Q: The target is an inner membrane protein from Clostridia, possibly a single domain of it.

Target sequence: MLEYKSTIKARSYLYLELKKAASLYLQGFSIDDIRQKALVENIFSLNSENRIKEIASTVSERLEALDEMLLDKLVNGNLETSKQIALYAILKTDRLFFEFMQEVYREKYLIRDYLITDKDFAIFFQRKAEQNQKVAEWKDYTFYKLKQVYKRILTEAGFVKKNKKDVEITRPLMEQELIDHLNAKGDGIYLQAMLGGI

Starting minibinder: SLYEYLASRVRAFLRRMEDGDDDFSDEENDEAAADARQFLRQYRRRNGLPGGEDEEEEDASDEEEAENVEEARRILQ

Here is the predicted structure of the unmutated complex.
Amino acid sequence: MLEYKSTIKARSYLYLELKKAASLYLQGFSIDDIRQKALVENIFSLNSENRIKEIASTVSERLEALDEMLLDKLVNGNLETSKQIALYAILKTDRLFFEFMQEVYREKYLIRDYLITDKDFAIFFQRKAEQNQKVAEWKDYTFYKLKQVYKRILTEAGFVKKNKKDVEITRPLMEQELIDHLNAKGDGIYLQAMLGGI
Amino acid sequence: SLYEYLASRVRAFLRRMEDGDDDFSDEENDEAAADARQFLRQYRRRNGLPGGEDEEEEDASDEEEAENVEEARRILQ
């Protein structure tokens, strides 16, 4: 079971970065080669070494969560499918975000309450802080950043749209081939988190 | 003054954060974090405290950013 972490960064979704890394991986570059290219060639176009290391580490974790079929569809598939695969990689690598999708997004979708509000985020984060000492130690700014990042990821992936300061659930359609693949590999729980029971 | 300028910018950010306004770009977030760090450096210098030196700033970790913002909030309350 993954530990809770708040390291999901300001470049939260990193769709273009993940897609670039996946493309290099499919060309035969190793994960280590890609990390080296990030540091030496600045392939993610960042302005500090610490930032490069953070983004490269995050992108590498997400890349490692994807099998070859998923990598191919991320790079060569249609935009919606590609974005859904990038979201799946986040679900596989960030426990708190996965639990938000399962406990808030999925649950609200199932009861047809399509608006996710600041109160929904506050209740979720408070519940997790009450259940886990590591989360309880986090500062108000950390939860503020997590809320901002969750909204941004879901908006960019096409899973919500902005509704004033709230976000409204806009569940996308998923290709049957992707659904079948995730079920066959035993990742149905991530599929349920994204699609609410398909 | 630089101190009052930075204090004003950090107060504006803190008000938006408290109001739940999270429509900041990555650049705006980076700027707010830098403002908080600069504000703390000026506050420490002004009050004769350690950590007020004009040193080249290294990138703050996410945890350092959170601590800087929280400390700035305490000072500006």
């Amino acid at each position: 079971m993954l530990e809770y972490k708040s390291t999901i960064k300001a470049r939260s979704y990193l769709y273009l970065e993940l897609k670039k890394a996946a493309s290099l991986y499919l060309q035969g570059f190793s994960i280590d080669d890609i990390r080296q290219k990030a540091l030496v060639e600045n392939i993610f176009s960042l302005n500090s070494e610490n930032r490069i290391k953070e983004i490269a580490s995050t992108v590498s974790e997400r890349l490692e969560a994807l099998d070859e079929m998923l990598l191919d569809k991320l790079v060569n598939g249609n935009l919606e499918t590609s974005k859904q695969i990038a979201l799946y990689a986040i679900l596989k690598t960030d426990r708190l975000f996965f639990e938000f999708m399962q406990e808030v997004y999925r649950e609200k979708y199932l009861i047809r309450d399509y608006l996710i509000t600041d109160k929904d985020f506050a209740i979720f984060f408070q519940r997790k802080a009450e259940q886990n000492q590591k989360v309880a130690e986090w500062k108000d700014y950390t939860f503020y950043k997590l809320k901002q990042v969750y909204k941004r990821i879901l908006t960019e992936a096409g899973f919500v749209k902005k509704n004033k300061k709230d976000v409204e659930i806009t569940r996308p359609l998923m290709e049957q081939e992707l659904i079948d693949h995730l079920n066959a590999k035993g990742d149905g729980i991530y599929l349920q988190a994204m699609l609410g029971g398909i | 003054s630089l101190y009052e300028y930075l204090a004003s910018r950090v107060r504006a950010f803190l008000r938006r954060m408290e109001d739940g306004d999270d429509d900041f770009s990555d650049e705006e977030n980076d700027e707010a974090a830098a403002d908080a760090r600069q504000f703390l450096r000026q506050y420490r210098r002004r009050n004769g405290l350690p950590g007020g030196e004009d040193e080249e700033e290294e990138d703050a970790s996410d945890e350092e950013e959170a601590e800087n913002v929280e400390e700035a909030r305490r000072i500006l309350q």

A: All structures and effects on binding here are computed predictions, not measurements.

Q: The first step is N29D/A66S. How does it stack up against the starting binder?

A: Behind it on predicted binding. The binder's Asn29, in helix 2, hydrogen-bonds to target Gln148, while its Ala66, in helix 3, rests against target Lys139 and Tyr141. With a charge added at one site and a hydroxyl at the other, the binder cannot be placed reliably. Either mutation could be responsible, and neither is kept.

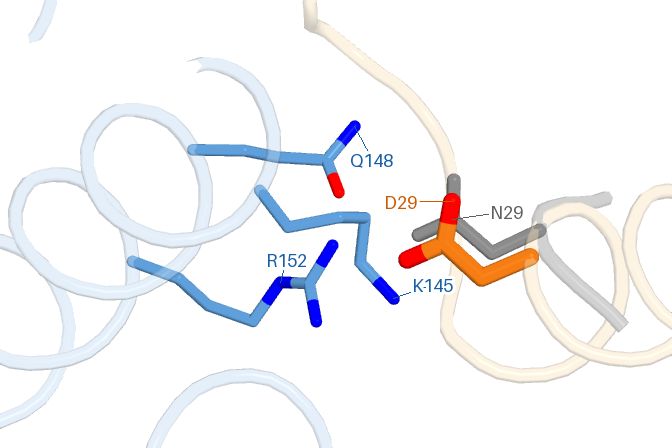
N29D beside target Lys145, Gln148 and Arg152, with the old side chain gray, the new one orange and target residues blue. These views use one predicted model apiece and draw its polar contacts as dashes; the text goes by what most predictions agree on, which may be fewer bonds.

Q: Where does D22T belong: stronger binder, weaker binder or no change?

A: Stronger binder, by prediction. In a binder loop, Asp22 forms salt bridges with target Lys147 and Lys151 but lies near the target's negative Asp118. Threonine still touches target Tyr144, Lys147 and Gln148, keeps the backbone bond to Gln148 and hydrogen-bonds to Lys151. Binder Glu65 also settles against target Tyr141. Relief from repulsion may outweigh the lost salt bridges, at least in this setting. This becomes the parent sequence.

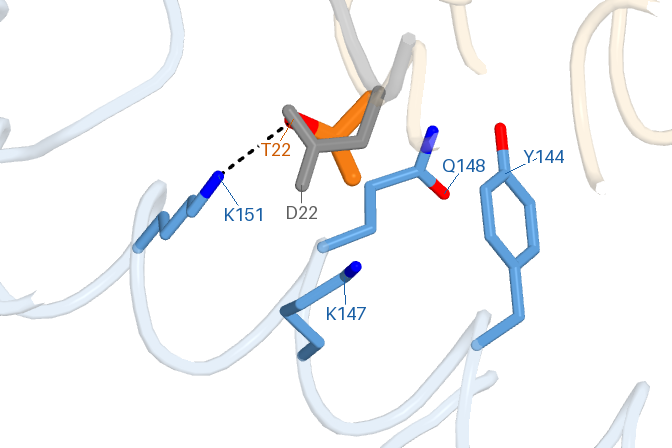
D22T among target Tyr144, Lys147, Gln148 and Lys151.

Q: Does D21W strengthen the hold on the target?

A: No, predicted binding gets weaker. This binder loop position keeps its backbone hydrogen bond to target Tyr144, and the new indole lies against target Lys165. Binder Glu65, however, stops packing against target Tyr141, so the bulky ring may shift the fit elsewhere. Asp21 stays.

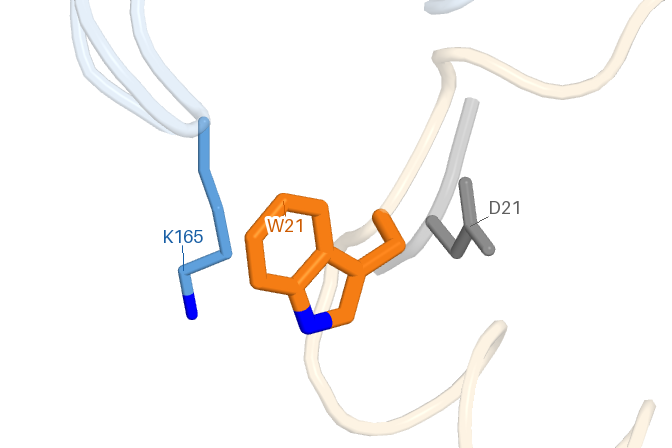
D21W with target Lys165.

Q: Is A33S/E65Y good or bad news for binding?

A: Very bad news in the prediction. Binder Ala33, in helix 2, grazes target Tyr141, while binder Glu65, in helix 3, both touches and hydrogen-bonds to that tyrosine. The variant has no dependable bound structure. An extra aromatic ring might crowd the site, but its effect cannot be separated from the serine's. Both are dropped.

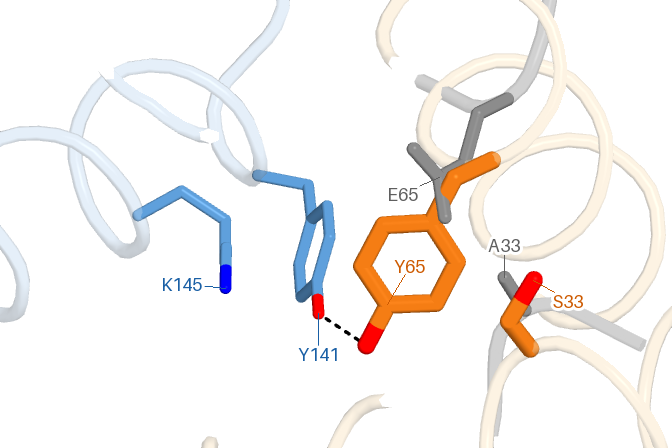
A33S/E65Y near target Tyr141 and Lys145.

Q: How does E70D/R73K compare with the parent sequence?

A: Roughly level in modelled binding. Both helix 3 mutations preserve charge. Binder Asp70 touches target Lys139 and sits near the like-charged Asp140, as the glutamate does. Binder Lys73 keeps the salt bridge to Asp140 without arginine's packing. Elsewhere, binder Phe24 gains a backbone bond to target Gln148, and binder Glu65 loses its packing against target Tyr141. The parent sequence stands.

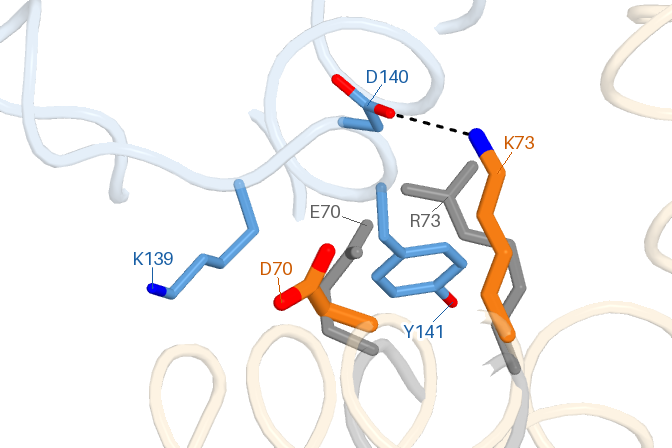
E70D/R73K alongside target Lys139, Asp140 and Tyr141.

Q: Sort E56S/D59E/A60L: stronger, weaker or unchanged?

A: Stronger, as computed. All three lie in the binder loop before helix 3, where position 56 makes no lasting target contact with either side chain. Binder Asp59 hydrogen-bonds to target Ser48 and touches Asn50; the longer glutamate keeps the Ser48 bond and trades Asn50 for a salt bridge with target Lys9. Binder Leu60 adds a backbone hydrogen bond to Lys9. Engaging that lysine plausibly helps, though no single mutation can take the credit. All three carry forward.

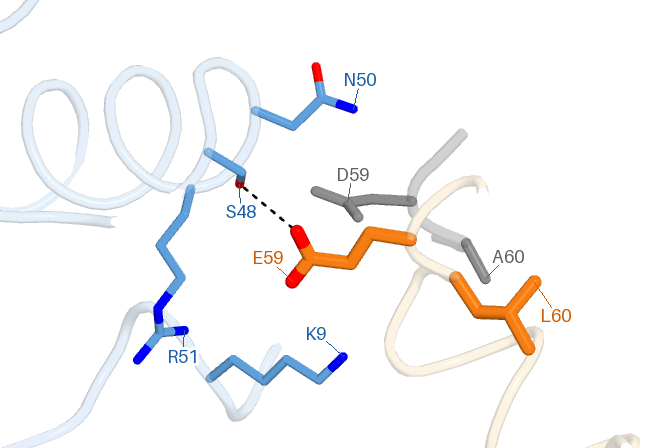
D59E/A60L near target Lys9, Ser48, Asn50 and Arg51.

Q: Does A33V tighten the binder's grip?

A: No, predicted binding stays roughly where it is. Valine offers more nonpolar surface than alanine, yet still only brushes target Tyr141, and binder Glu65 loses its hydrogen bond to that residue. The mutation is not adopted.

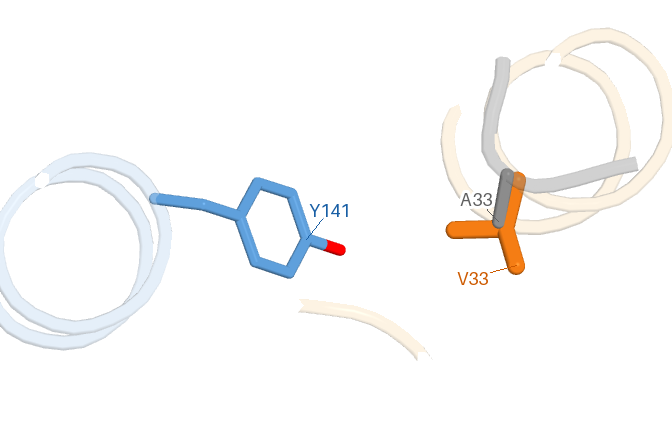
A33V beside target Tyr141.

Q: What kind of news is T22A/D26Q for binding?

A: Bad news, with a large predicted drop. Alanine lacks the hydroxyl that binder Thr22 offers target Lys151. In helix 2, glutamine removes the charge that pairs binder Asp26 with target Arg152. No convincing complex emerges, so the loss of two polar anchors is only a likely explanation. The parent sequence is retained.

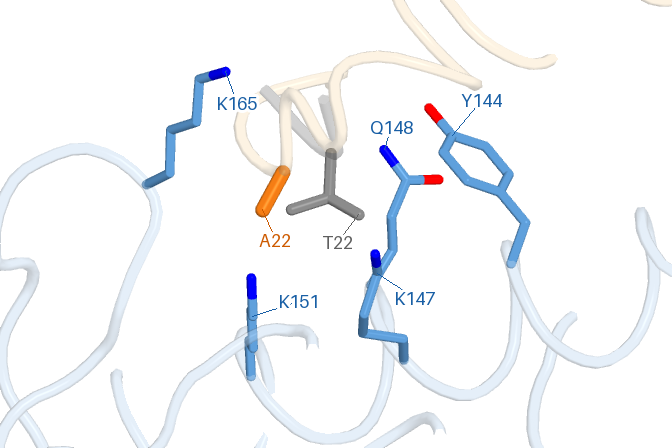
T22A with target Tyr144, Lys147, Gln148, Lys151 and Lys165.

Q: How does D62Y stack up against the parent sequence?

A: Far behind it on predicted binding. Binder Asp62, in helix 3, nestles against target Ile8 and Lys9 and hydrogen-bonds to their backbone. Tyrosine touches target Lys9, Thr142 and Lys145 but gives up those bonds. The binder also loses Glu59's salt bridge to Lys9 and Glu65's hydrogen bond to target Tyr141. A short carboxylate apparently anchors this stretch in a way the ring cannot, and Asp62 stays.

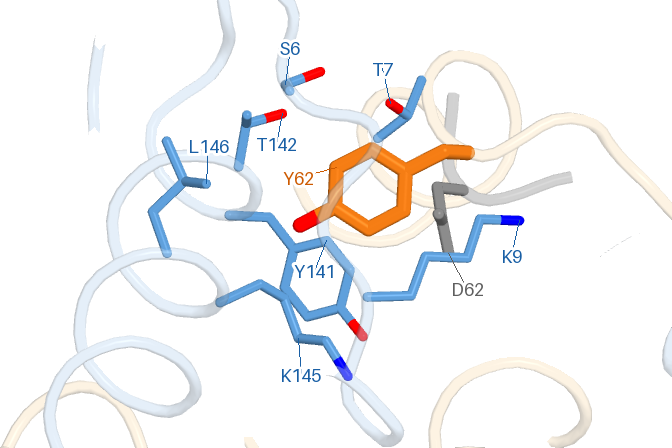
D62Y among target Ser6, Thr7, Lys9, Tyr141, Thr142, Lys145 and Leu146.

Q: Which bin takes F13I/E59R: stronger, weaker or no change?

A: Much weaker, by prediction. Binder Phe13, in helix 1, lies against target Tyr141 and Tyr144, and isoleucine may cover those rings less well. Arginine puts a positive charge where binder Glu59 pairs with target Lys9 and bonds to Ser48. Either could hurt, but the variant's placement is too uncertain to tell. Neither is kept.

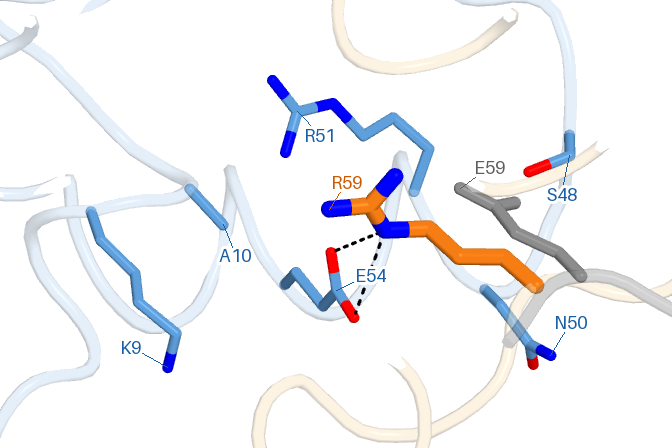
E59R near target Lys9, Ala10, Ser48, Asn50, Arg51 and Glu54.

Q: Does T22D/E70D/R73K strengthen binding?

A: No, it is expected to stay about the same. Binder Asp22 regains a salt bridge to target Lys151, along with its closeness to target Asp118. Binder Asp70 still touches target Lys139 but sheds both a hydrogen bond to target Asp140's backbone and the repulsion from its side chain. Binder Lys73 preserves the bridge to Asp140, while binder Glu65 loses its bond to target Tyr141. Gains and losses may cancel, and the parent sequence stands.

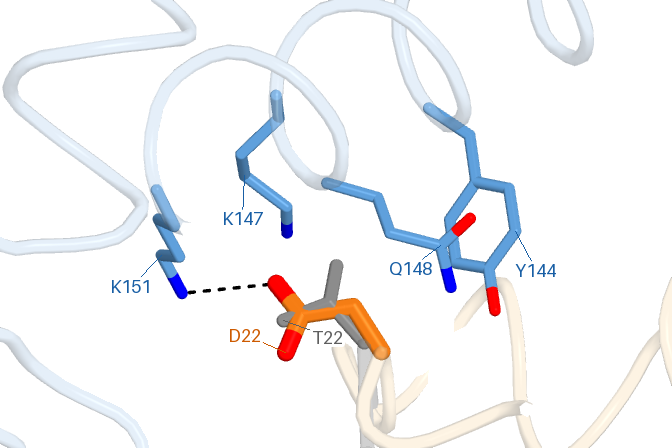
T22D beside target Tyr144, Lys147, Gln148 and Lys151.

Q: Is F13L/T22L/E65Y good news, bad news or neither?

A: Very bad news for predicted binding. The binder gives up Phe13's ring against target Tyr141 and Tyr144, Thr22's hydroxyl at target Lys151, and Glu65's carboxylate, which now links to target Lys9 and Tyr141. Without a trustworthy bound arrangement, the replacements' contacts are unknown. Both variants containing E65Y fare poorly, but neither isolates it. All three mutations are discarded.

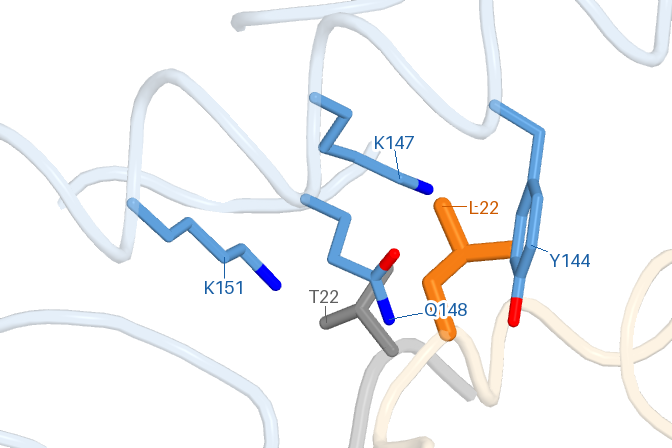
T22L overlaid on the parent sequence's pose, with target Tyr144, Lys147, Gln148 and Lys151.

Q: Where does T22D/N29F/L60A stand relative to the parent sequence?

A: Behind it in computed binding. Binder Phe29 touches target Tyr141, Tyr144, Lys145 and Gln148 but forfeits asparagine's hydrogen bond to Gln148. Binder Asp22 holds only a salt bridge to target Lys151, and binder Ala60 loses the backbone bond to target Lys9. A bridge appears between binder Asp30 and target Arg51, while that between binder Asp23 and target Lys162 disappears. The large ring may displace the neighbouring loop, though the mutations cannot be disentangled. None carries forward.

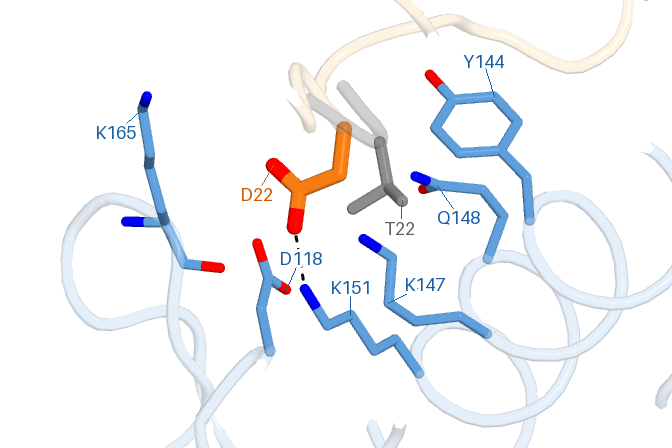
T22D with target Asp118, Tyr144, Lys147, Gln148, Lys151 and Lys165.

Q: Does F24I/E70D count as stronger, weaker or unchanged?

A: Stronger, according to the prediction. Binder loop residue 24 keeps its backbone hydrogen bond to target Arg152 and adds one to Gln148. Binder Asp70 gives up the backbone bond to target Asp140, escapes its charge and forms a salt bridge with target Lys139. Against that, binder Arg74 comes near the positive Lys139, and binder Glu65 loses its bond to target Tyr141. Earlier variants containing E70D come out level, so Ile24 or the combination may matter. This is the new parent sequence.

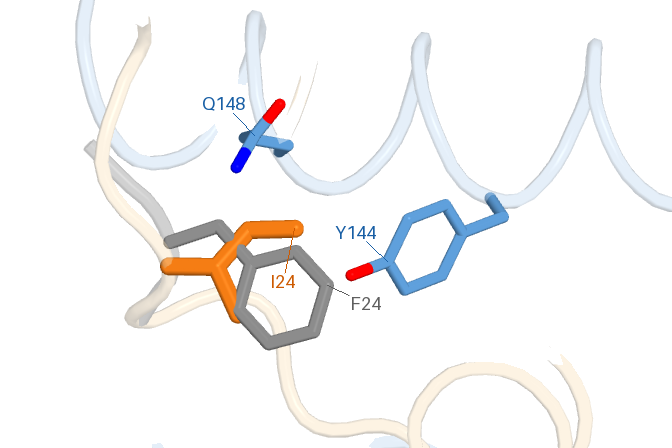
F24I near target Tyr144 and Gln148.

Q: Does T22D/A33V strengthen the hold on the target?

A: Yes, predicted binding strengthens. Binder Asp22 replaces threonine's hydrogen bond to target Lys151 with salt bridges to both Lys147 and Lys151, despite the nearby target Asp118. Binder Val33 now sits against target Tyr141. Binder Asn29 moves its hydrogen bond from target Gln148 to Tyr141 and touches Lys145, while binder Met17 reaches target Asp140. Neither mutation comes with a gain in earlier steps, so the benefit seems to depend on their pairing or the surrounding sequence. Both are kept.

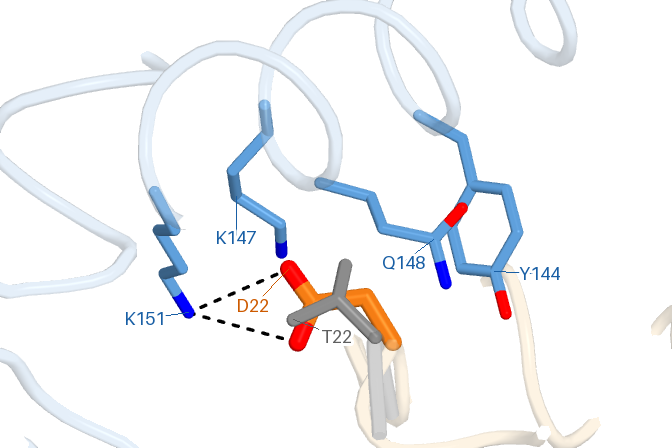
T22D among target Tyr144, Lys147, Gln148 and Lys151.

Q: Which design comes out best overall?

A: That latest one, with a confidently modelled interface and far better predicted binding than the start. It carries F24I/A33V/E56S/D59E/A60L/E70D, with binder position 22 back at its original aspartate.

Final sequence: SLYEYLASRVRAFLRRMEDGDDDISDEENDEAVADARQFLRQYRRRNGLPGGEDESEEELSDEEEAENVDEARRILQ

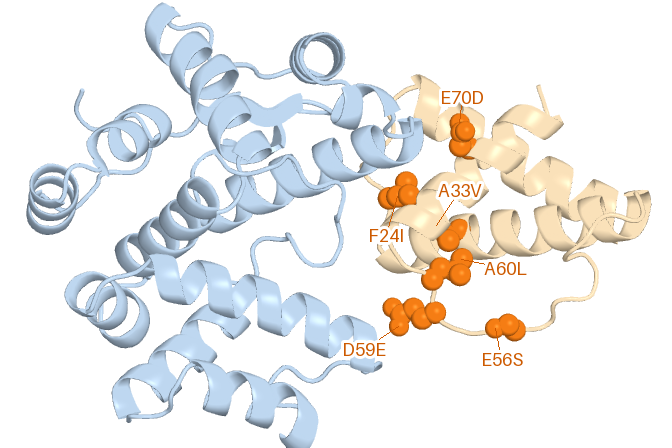
The final complex, with the target pale blue, the binder pale orange and side chains that differ from the start as orange spheres.

Q: What does this target want from a binder?

A: The predictions favor a nonpolar patch surrounded by acidic side chains. The binder's Phe13 and Met17 cover target Tyr141 and Tyr144, and its compact Val33, Ala66 and Val69 close in around Tyr141, to which its Asn29 adds a hydrogen bond.

Around that patch, binder acids meet target bases: Asp22 with Lys147 and Lys151, Asp23 with Lys162, Asp26 with Arg152, Glu65 with Lys9, and Glu67 and Asp70 with Lys139. Threonine also suits binder position 22, depending on context. Hydrogen bonds complete the fit, from binder Asp62 to the target backbone at Ile8 and Lys9, from binder Glu59 to target Ser48, and from binder Ile24's backbone to target Gln148 and Arg152.

The predictions disfavor large aromatics in place of the binder's polar interface residues, directly at 21 and 62, and possibly at 29 and 65, where other mutations accompany them. Replacing Phe13, neutralizing Asp26, making position 22 nonpolar and reversing the charge at 59 are also suspect, though seen only in combinations. Extra packing tends not to pay when it costs established hydrogen bonds and salt bridges.